The surface this binder covers is a pair of helices and their adjoining loops, where hydrophobic side chains lie among many acidic ones. It belongs to a CopG family ribbon-helix-helix protein from Hamadaea, and the binder is a 94-residue helical minibinder. All structures and binding effects here are computed, not measured.

Target sequence: MTEPGSEKSRTTKPNEPGAKPGDGKVVRLSLSLDTQLDTRLREAAAESGVTISAWVSQAIEERLDRIKADLEEDAMIQQRLRELDEFFGPVPDDIAREVDEEMIRLGLMDPKDRR

Starting binder: RRRKYLRLLRKAKKGLEKAIKALEESSDDEDDEEVRRLKEKAERLIKPADEVIDDLDDDDDDDDAEERLIMRLIRQLYKRVHLFMHIIKKIISR

Co-folded model of the target and the binder:
């Protein structure tokens, strides 16, 4: 199953023997791996019933997707924090310190994280 | 650790709910616009608190930077709940 993800050619490296219908171009990538890691990779790909290239491609995609998802979640949490300040107002310093000290006393917060 | 933070937030939220109800019962608030606005603002804090509690009431092992940001959100939310509860209690005790 193939589908064009993007028609943009701006990210393609020069050494790509394009071969897949419906896909954008593919490129070759050379990696230097520790021998133990190479063995683990070959075993993992065999257990999954896929080529080494397919396994690596999926692993890279999953890593990149996770990084993107993490950034999006971080942005959403920071937006919620901004909305608290905007809608409900900032917390006066005396109240914030009282809460921080209570949380430190309860062992829920490290004293160095106080503010 | 997340679970302990959420438990603290849940307790504070319930305290705020009780404070709001007490304000309604003791209130001459139809003559005081500031008290009415305070009550409405405090009531609007309940839903975000419930959402955080429900969405994040999870015992997964989270040890990355994302977990630290989540706990910061919970702390900041708790601080607002505590602030409004404090303000309401002062008004009731006047």
């Amino acid at each position: 199953m193939t589908e064009p993800g993007s028609e943009k050619s701006r990210t393609t490296k020069p050494n790509e023997p394009g071969a897949k219908p419906g896909d954008g171009k593919v490129v070759r990538l050379s990696l230097s791996l520790d021998t133990q890691l190479d063995t683990r990779l070959r075993e993992a790909a065999a257990e999954s019933g896929v080529t080494i290239s397919a396994w690596v491609s999926q692993a890279i995609e999953e890593r990149l997707d996770r990084i993107k998802a993490d950034l999006e979640e971080d942005a959403m949490i920071q937006q919620r924090l901004r909305e608290l300040d905007e809608f409900f107002g900032p917390v006066p310093d005396d109240i914030a310190r009282e809460v921080d000290e209570e949380m430190i006393r309860l062992g829920l917060m490290d004293p160095k994280d106080r503010r | 650790r997340r679970r302990k933070y959420l438990r603290l937030l849940r307790k504070a939220k319930k305290g705020l709910e009780k404070a709001i109800k007490a304000l309604e019962e003791s209130s001459d608030d139809e003559d005081d616009e500031e008290v009415r606005r305070l009550k409405e603002k405090a009531e609007r804090l309940i839903k975000p608190a419930d959402e955080v509690i429900d969405d994040l009431d999870d015992d997964d092992d989270d040890d990355d930077a994302e977990e630290r940001l989540i706990m910061r959100l919970i702390r900041q939310l708790y601080k607002r709940v505590h602030l409004f509860m404090h303000i309401i209690k002062k008004i009731i005790s006047r």

Every mutation is in the binder, and each variant is built on and compared with the running best, initially the starting design.

Predicted affinity falls sharply following Arg1 to Gln, Lys41 to His and Leu45 to Phe. Arg1 only grazes the target, but in helix 2, Lys41 hydrogen-bonds to the backbone of target Phe87 and Leu45 rests against target Phe88. The variant has no reliable pose, so its contacts are unknown.

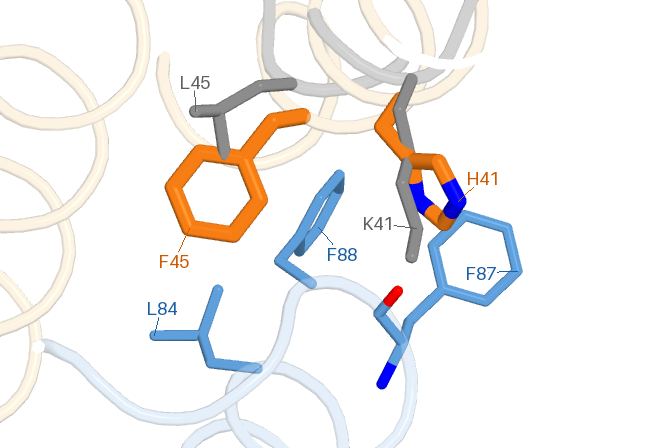
Lys41 to His and Leu45 to Phe, overlaid on the earlier pose near target Phe87 and Phe88, with old side chains gray, new ones orange and target residues blue. Only one of the repeated predictions is pictured each time, with dashes for its possible hydrogen bonds; the text counts only contacts that most of the models share.

Think of Arg44 to Met, Leu45 to Phe and Tyr78 to Arg as a large predicted downgrade. The original residues cover two hydrophobic patches, target Phe87 and Phe88 and target Val99 and Met103. Again no trustworthy complex emerges, and the recurring Phe45 becomes a suspect.

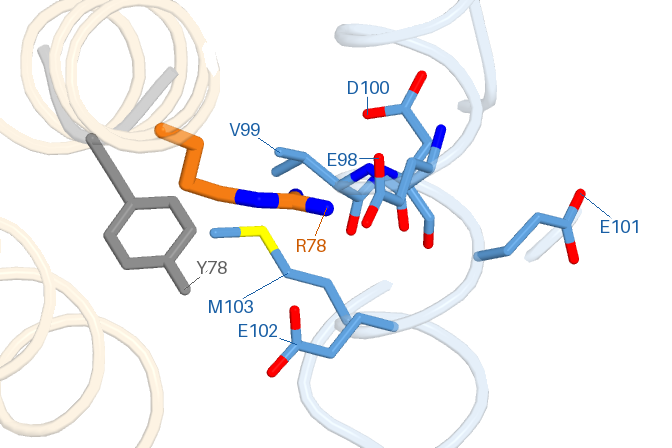
Tyr78 to Arg, overlaid on the earlier pose near target Val99, Glu102 and Met103.

With Tyr5 to Arg, Arg72 to Phe and Gln76 to Thr, modeled recognition is far poorer. Tyr5 lies against target Met103 and Leu108, while the other two touch target Leu81. Without a dependable pose, the cause stays open.

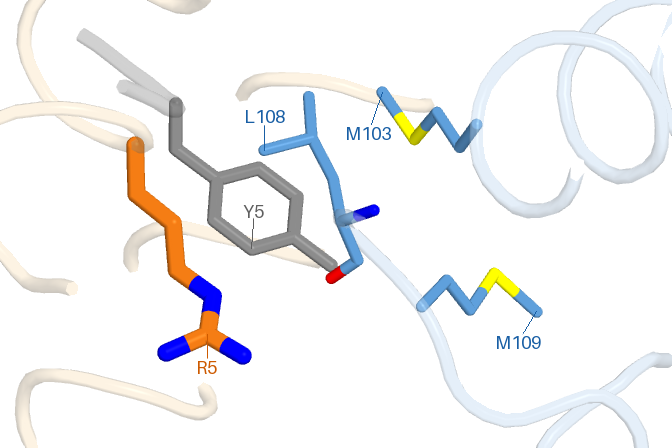
Tyr5 to Arg, overlaid on the earlier pose near target Met103 and Leu108.

For predicted binding, Lys4 to Ile, Asp55 to Tyr and Arg80 to Leu are together detrimental. Ile4 still touches target Leu108, and Tyr55 trades a salt bridge with target Arg80 for a hydrogen bond to target Glu73. Binder Leu80 makes hydrophobic contacts but gives up arginine's salt bridge to target Asp85 and hydrogen bond to the Gly89 backbone. The lost polar pairings may explain the decline.

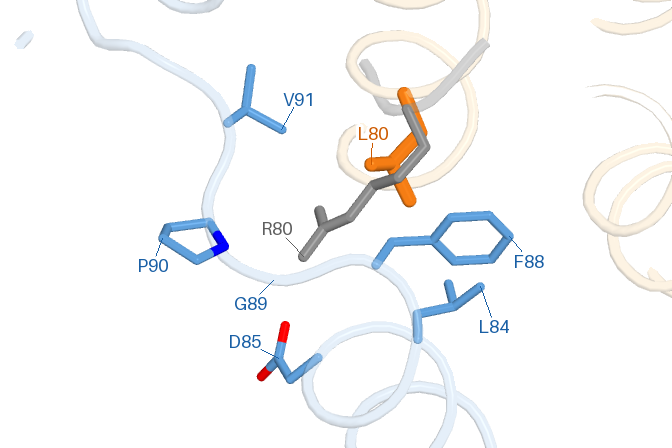
Arg80 to Leu, with target Leu84, Asp85, Phe88, Gly89 and Val91.

The modeled complex suggests that Tyr5 to Leu tightens binding. In helix 1, leucine keeps the contacts with target Met103 and Leu108 but loses the hydrogen bond to the Leu108 backbone. A smaller aliphatic group may fit this greasy patch better, though the contacts alone do not explain the gain. This becomes the running best.

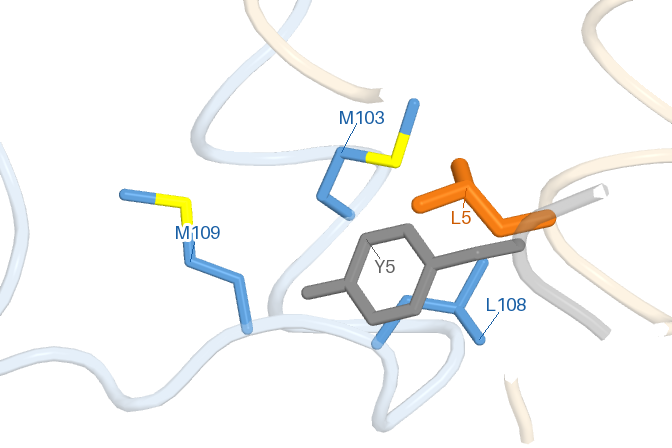
Tyr5 to Leu, with target Met103 and Leu108.

Arg1 to Met, Leu69 to Arg and Lys79 to Val are predicted to be strongly unfavorable. Met1 swaps a backbone hydrogen bond with target Gly107 for contact with Leu108. Arg69 gains a salt bridge to target Asp74 but loses Gln78, and Val79 gives up the bridge to target Asp100 while reaching Val91. A new charge pair does not guarantee a better design.

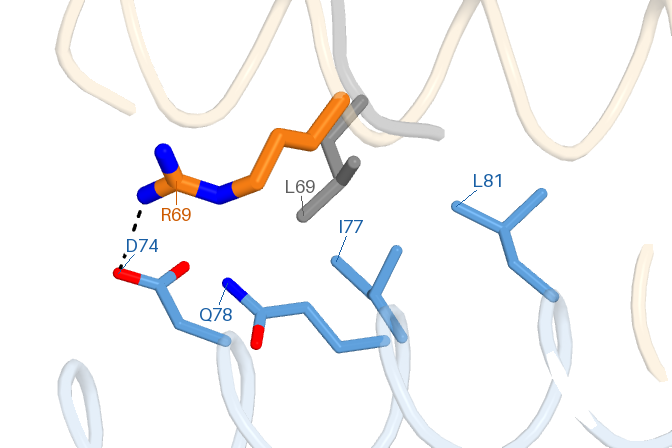
Leu69 to Arg, with target Asp74, Ile77 and Gln78.

Computed affinity drops steeply after Leu45 to Val, Val52 to Ala and Leu83 to Ile. Val52 scarcely reaches the target, whereas Leu45 meets target Phe88 and Leu83 meets target Pro92 and Ile95. Conservative as the mutations look, the model cannot place this variant with confidence.

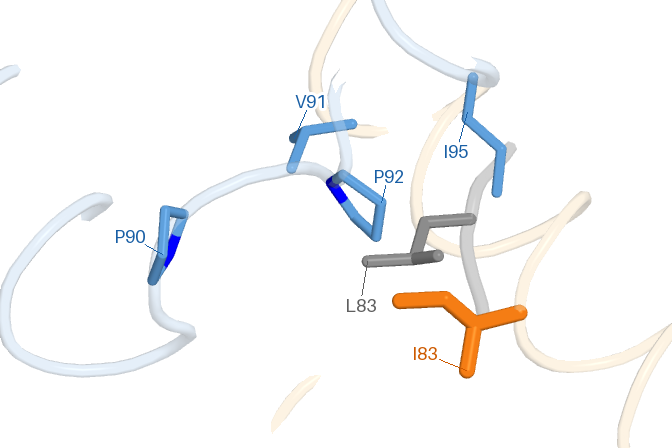
Leu83 to Ile, overlaid on the earlier pose near target Pro92 and Ile95.

Leu8 to Tyr, Lys41 to Leu and His86 to Phe amount to a major predicted downgrade. Tyr8 makes fuller contact with target Leu106 and Leu108, Leu41 draws back from target Phe88, and Phe86 stays on target Ile95. These modest shifts do not account for so large a loss.

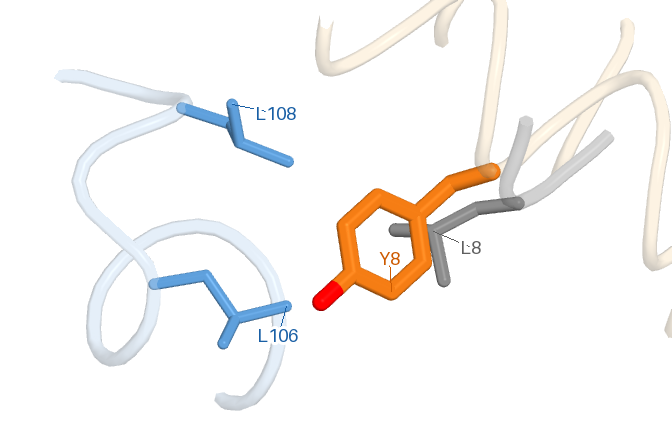
Leu8 to Tyr, with target Leu106 and Leu108.

In the variant with Lys4 to Ile, Leu45 to Phe and His82 to Asn, predicted recognition is much poorer. Lys4 hydrogen-bonds to the backbone of target Leu106, which isoleucine's side chain cannot do, and His82 touches target Val99. Like both earlier Phe45 variants, this one lacks a credible pose. The ring may crowd target Phe88, but it is never tested alone.

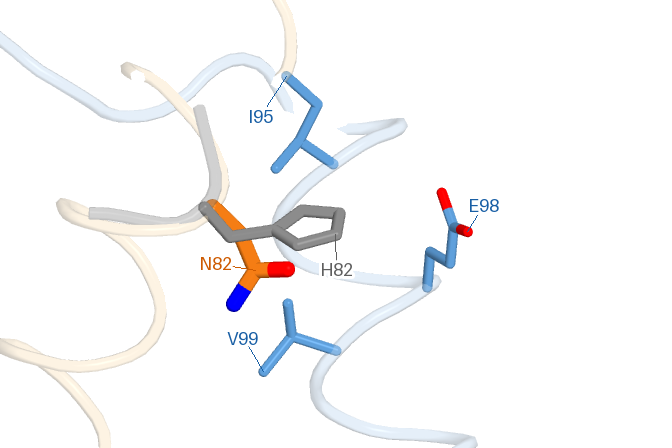
His82 to Asn, with target Ile95, Glu98 and Val99.

As far as modeled binding goes, Pro48 to Met, Asp60 to Thr and Glu66 to Lys are beneficial. Glu66, in helix 3, sits near the like charges of target Asp70 and Glu73; lysine forms salt bridges with both and with Asp74. Met48 reaches target Glu83 and Leu84, where proline had no steady contact, and binder Glu51 now pairs with target Arg80. Position 60 stays off the interface. Charge matching and added packing probably both help, and all three mutations are carried forward.

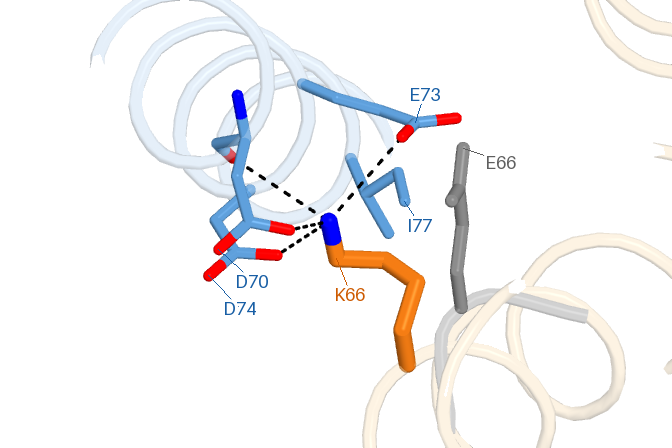
Glu66 to Lys, with target Asp70, Glu73 and Asp74.

The model suggests that Lys41 to Glu, Lys79 to Phe and Leu83 to Ser loosen binding greatly. Glu41 touches target Phe87. Phe79 adds contact with target Val91 and Met103 but forfeits the Asp100 salt bridge, and Ser83 touches target Ile95 in place of Pro92. A small polar residue may cover this hydrophobic spot poorly, though its share of the loss is unknown.

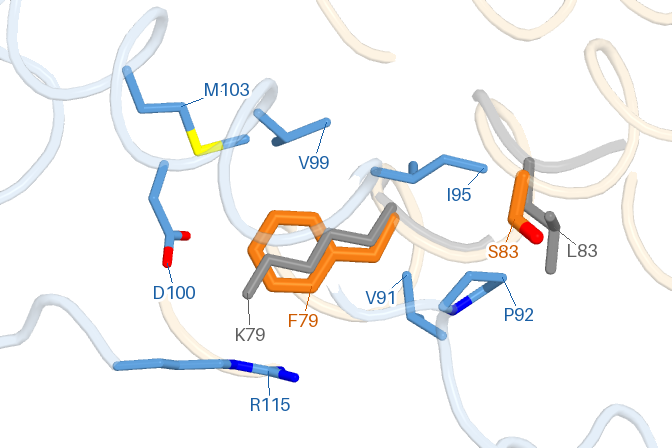
Lys79 to Phe and Leu83 to Ser, with target Val91, Pro92, Ile95, Asp100 and Met103.

Ile74 to Val, Tyr78 to Arg and Lys79 to Gln are predicted to be favorable. Position 74 has no steady target contact either way. Arg78 keeps target Val99 and exchanges Met103 for a salt bridge to Glu102. Gln79 fits against target Val91, Ala96 and Val99 with no bridge to Asp100, so losing that bridge need not be costly. Binder Leu8 also takes over Met103 from Leu5. The trio joins the running best, showing that Arg78 can work in different company.

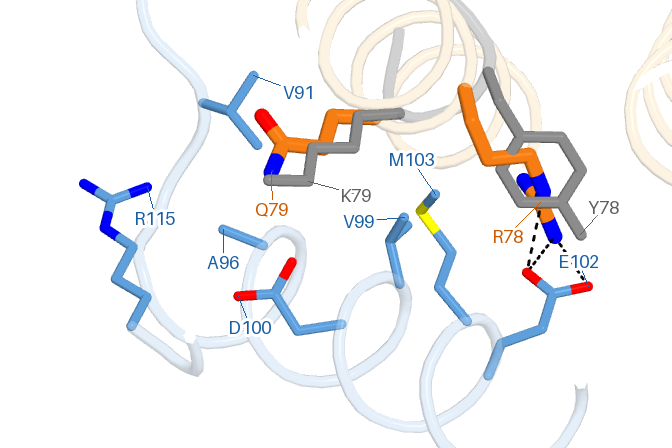
Lys79 to Gln and Tyr78 to Arg, with target Val91, Ala96, Val99 and Glu102.

Predicted affinity is roughly maintained following Arg1 to Tyr, Arg78 to Gln and His86 to Gln. Position 1 remains marginal, Gln86 keeps target Ile95, and Gln78 keeps target Val99 without the Glu102 salt bridge. That bridge therefore looks dispensable. The running best stands.

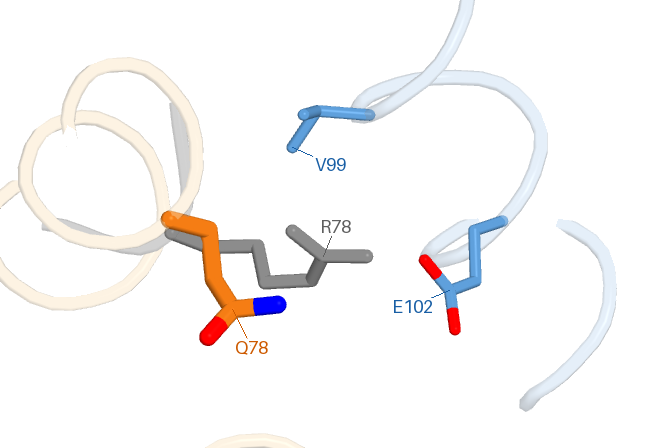
Arg78 to Gln, with target Val99 and Glu102.

Think of Asp59 to Gly as neutral for predicted binding. It removes a negative charge near target Glu73 and makes no steady contact itself. Repulsion from this loop position seems to cost little, and the mutation is not kept.

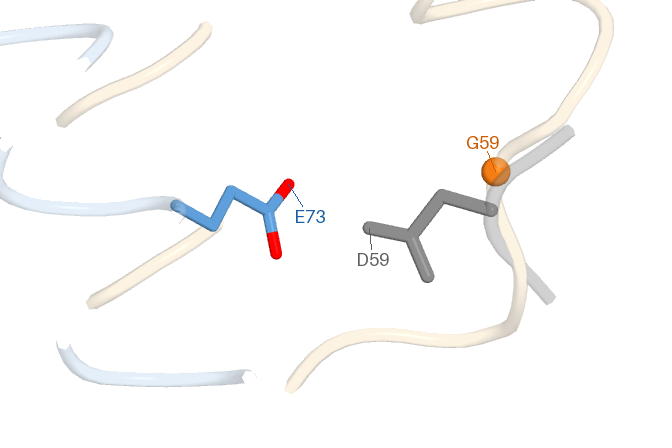
Asp59 to Gly, with target Glu73.

With Lys4 to Asn, Arg44 to Asn and Asp59 to Lys, modeled recognition is essentially intact. Asn4 keeps target Leu108 but loses the Leu106 hydrogen bond. Asn44 keeps target Phe88 while losing Phe87 and a salt bridge to Glu83, and Lys59 finds no lasting partner. These positions appear forgiving, but the running best is unchanged.

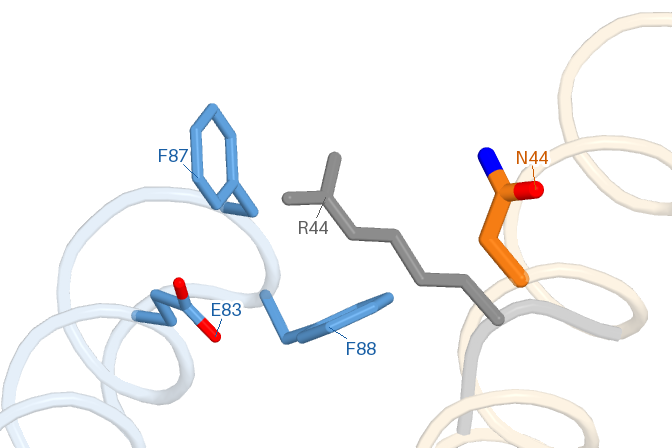
Arg44 to Asn, with target Glu83, Phe87 and Phe88.

For computed binding, Glu51 to Pro, Arg75 to Tyr and Gln76 to Leu are severely detrimental. They remove the charges that pair Glu51 with target Arg80 and Arg75 with target Asp100, and alter a contact with target Leu81. Proline may also distort helix 2, but no reliable pose is available to check.

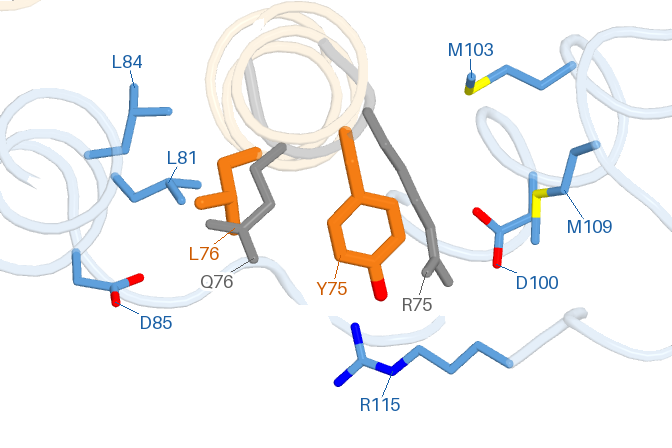
Arg75 to Tyr and Gln76 to Leu, overlaid on the earlier pose near target Leu81, Asp100 and Met103.

The model suggests that Leu8 to His, Leu45 to Ile and Asp55 to Phe leave binding about the same. His8 keeps target Met103 and Leu108 but not Glu102, and Ile45 keeps target Phe88. Phe55 exchanges the salt bridge with target Arg80 for packing against Glu73 and Met76. Gains and losses may cancel, and none of these mutations is kept.

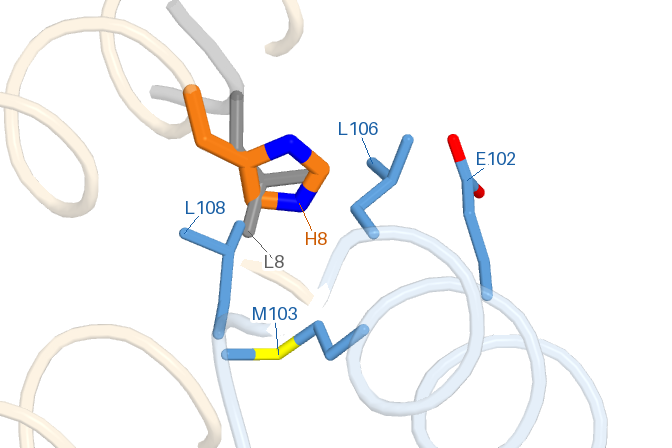
Leu8 to His, with target Glu102, Met103 and Leu108.

Arg80 to Leu, by itself, is predicted to be highly unfavorable. This binder arginine packs against target Leu84, Phe88 and Val91 while its charged tip binds Asp85 and the Gly89 backbone. Leucine can offer only packing, and the pose becomes unreliable. With the earlier Leu80 variant, this suggests that the polar tip is an anchor.

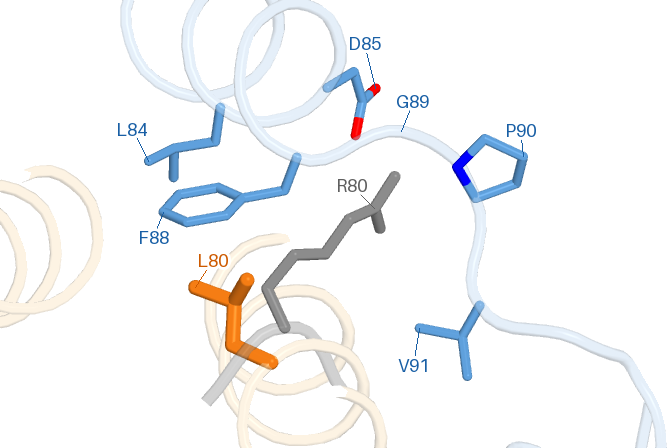
Arg80 to Leu, with target Asp85, Phe88, Gly89 and Val91.

The best design overall carries Leu5, Met48, Thr60, Lys66, Val74, Arg78 and Gln79. It is predicted to bind far better than the start, with a confidently modeled interface.

Final binder: RRRKLLRLLRKAKKGLEKAIKALEESSDDEDDEEVRRLKEKAERLIKMADEVIDDLDDDTDDDDAKERLIMRLVRQLRQRVHLFMHIIKKIISR

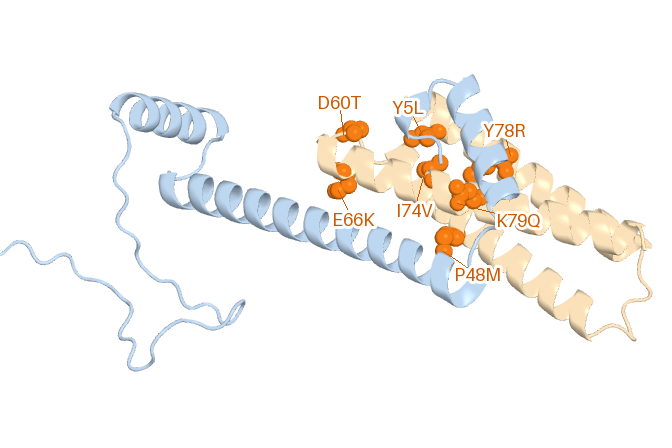
The final complex, with the target pale blue, the binder pale orange and side chains that differ from the start as orange spheres.

The predictions favor a binder that covers this target's hydrophobic patches and complements the charges beside them. The clearest single-position evidence supports arginine at binder position 80, facing target Asp85 and Gly89, and leucine over tyrosine at 5, facing target Leu108. Grouped mutations support lysine at 66 for the target's Asp70, Glu73 and Asp74 cluster, methionine at 48 against target Leu84, and glutamine at 79 against target Val91, Ala96 and Val99.

The favored design also keeps leucines at 69, 73 and 77 along target Ile77, Leu81 and Leu84, Leu83 on target Pro92, and the salt bridges from Glu51 and Arg75. Position 45 takes leucine or isoleucine against target Phe88, while 44, 59 and 78 seem more flexible. The predictions argue against leucine at 80 and, less certainly, against phenylalanine at 45, serine at 83, proline at 51, and valine or phenylalanine at 79.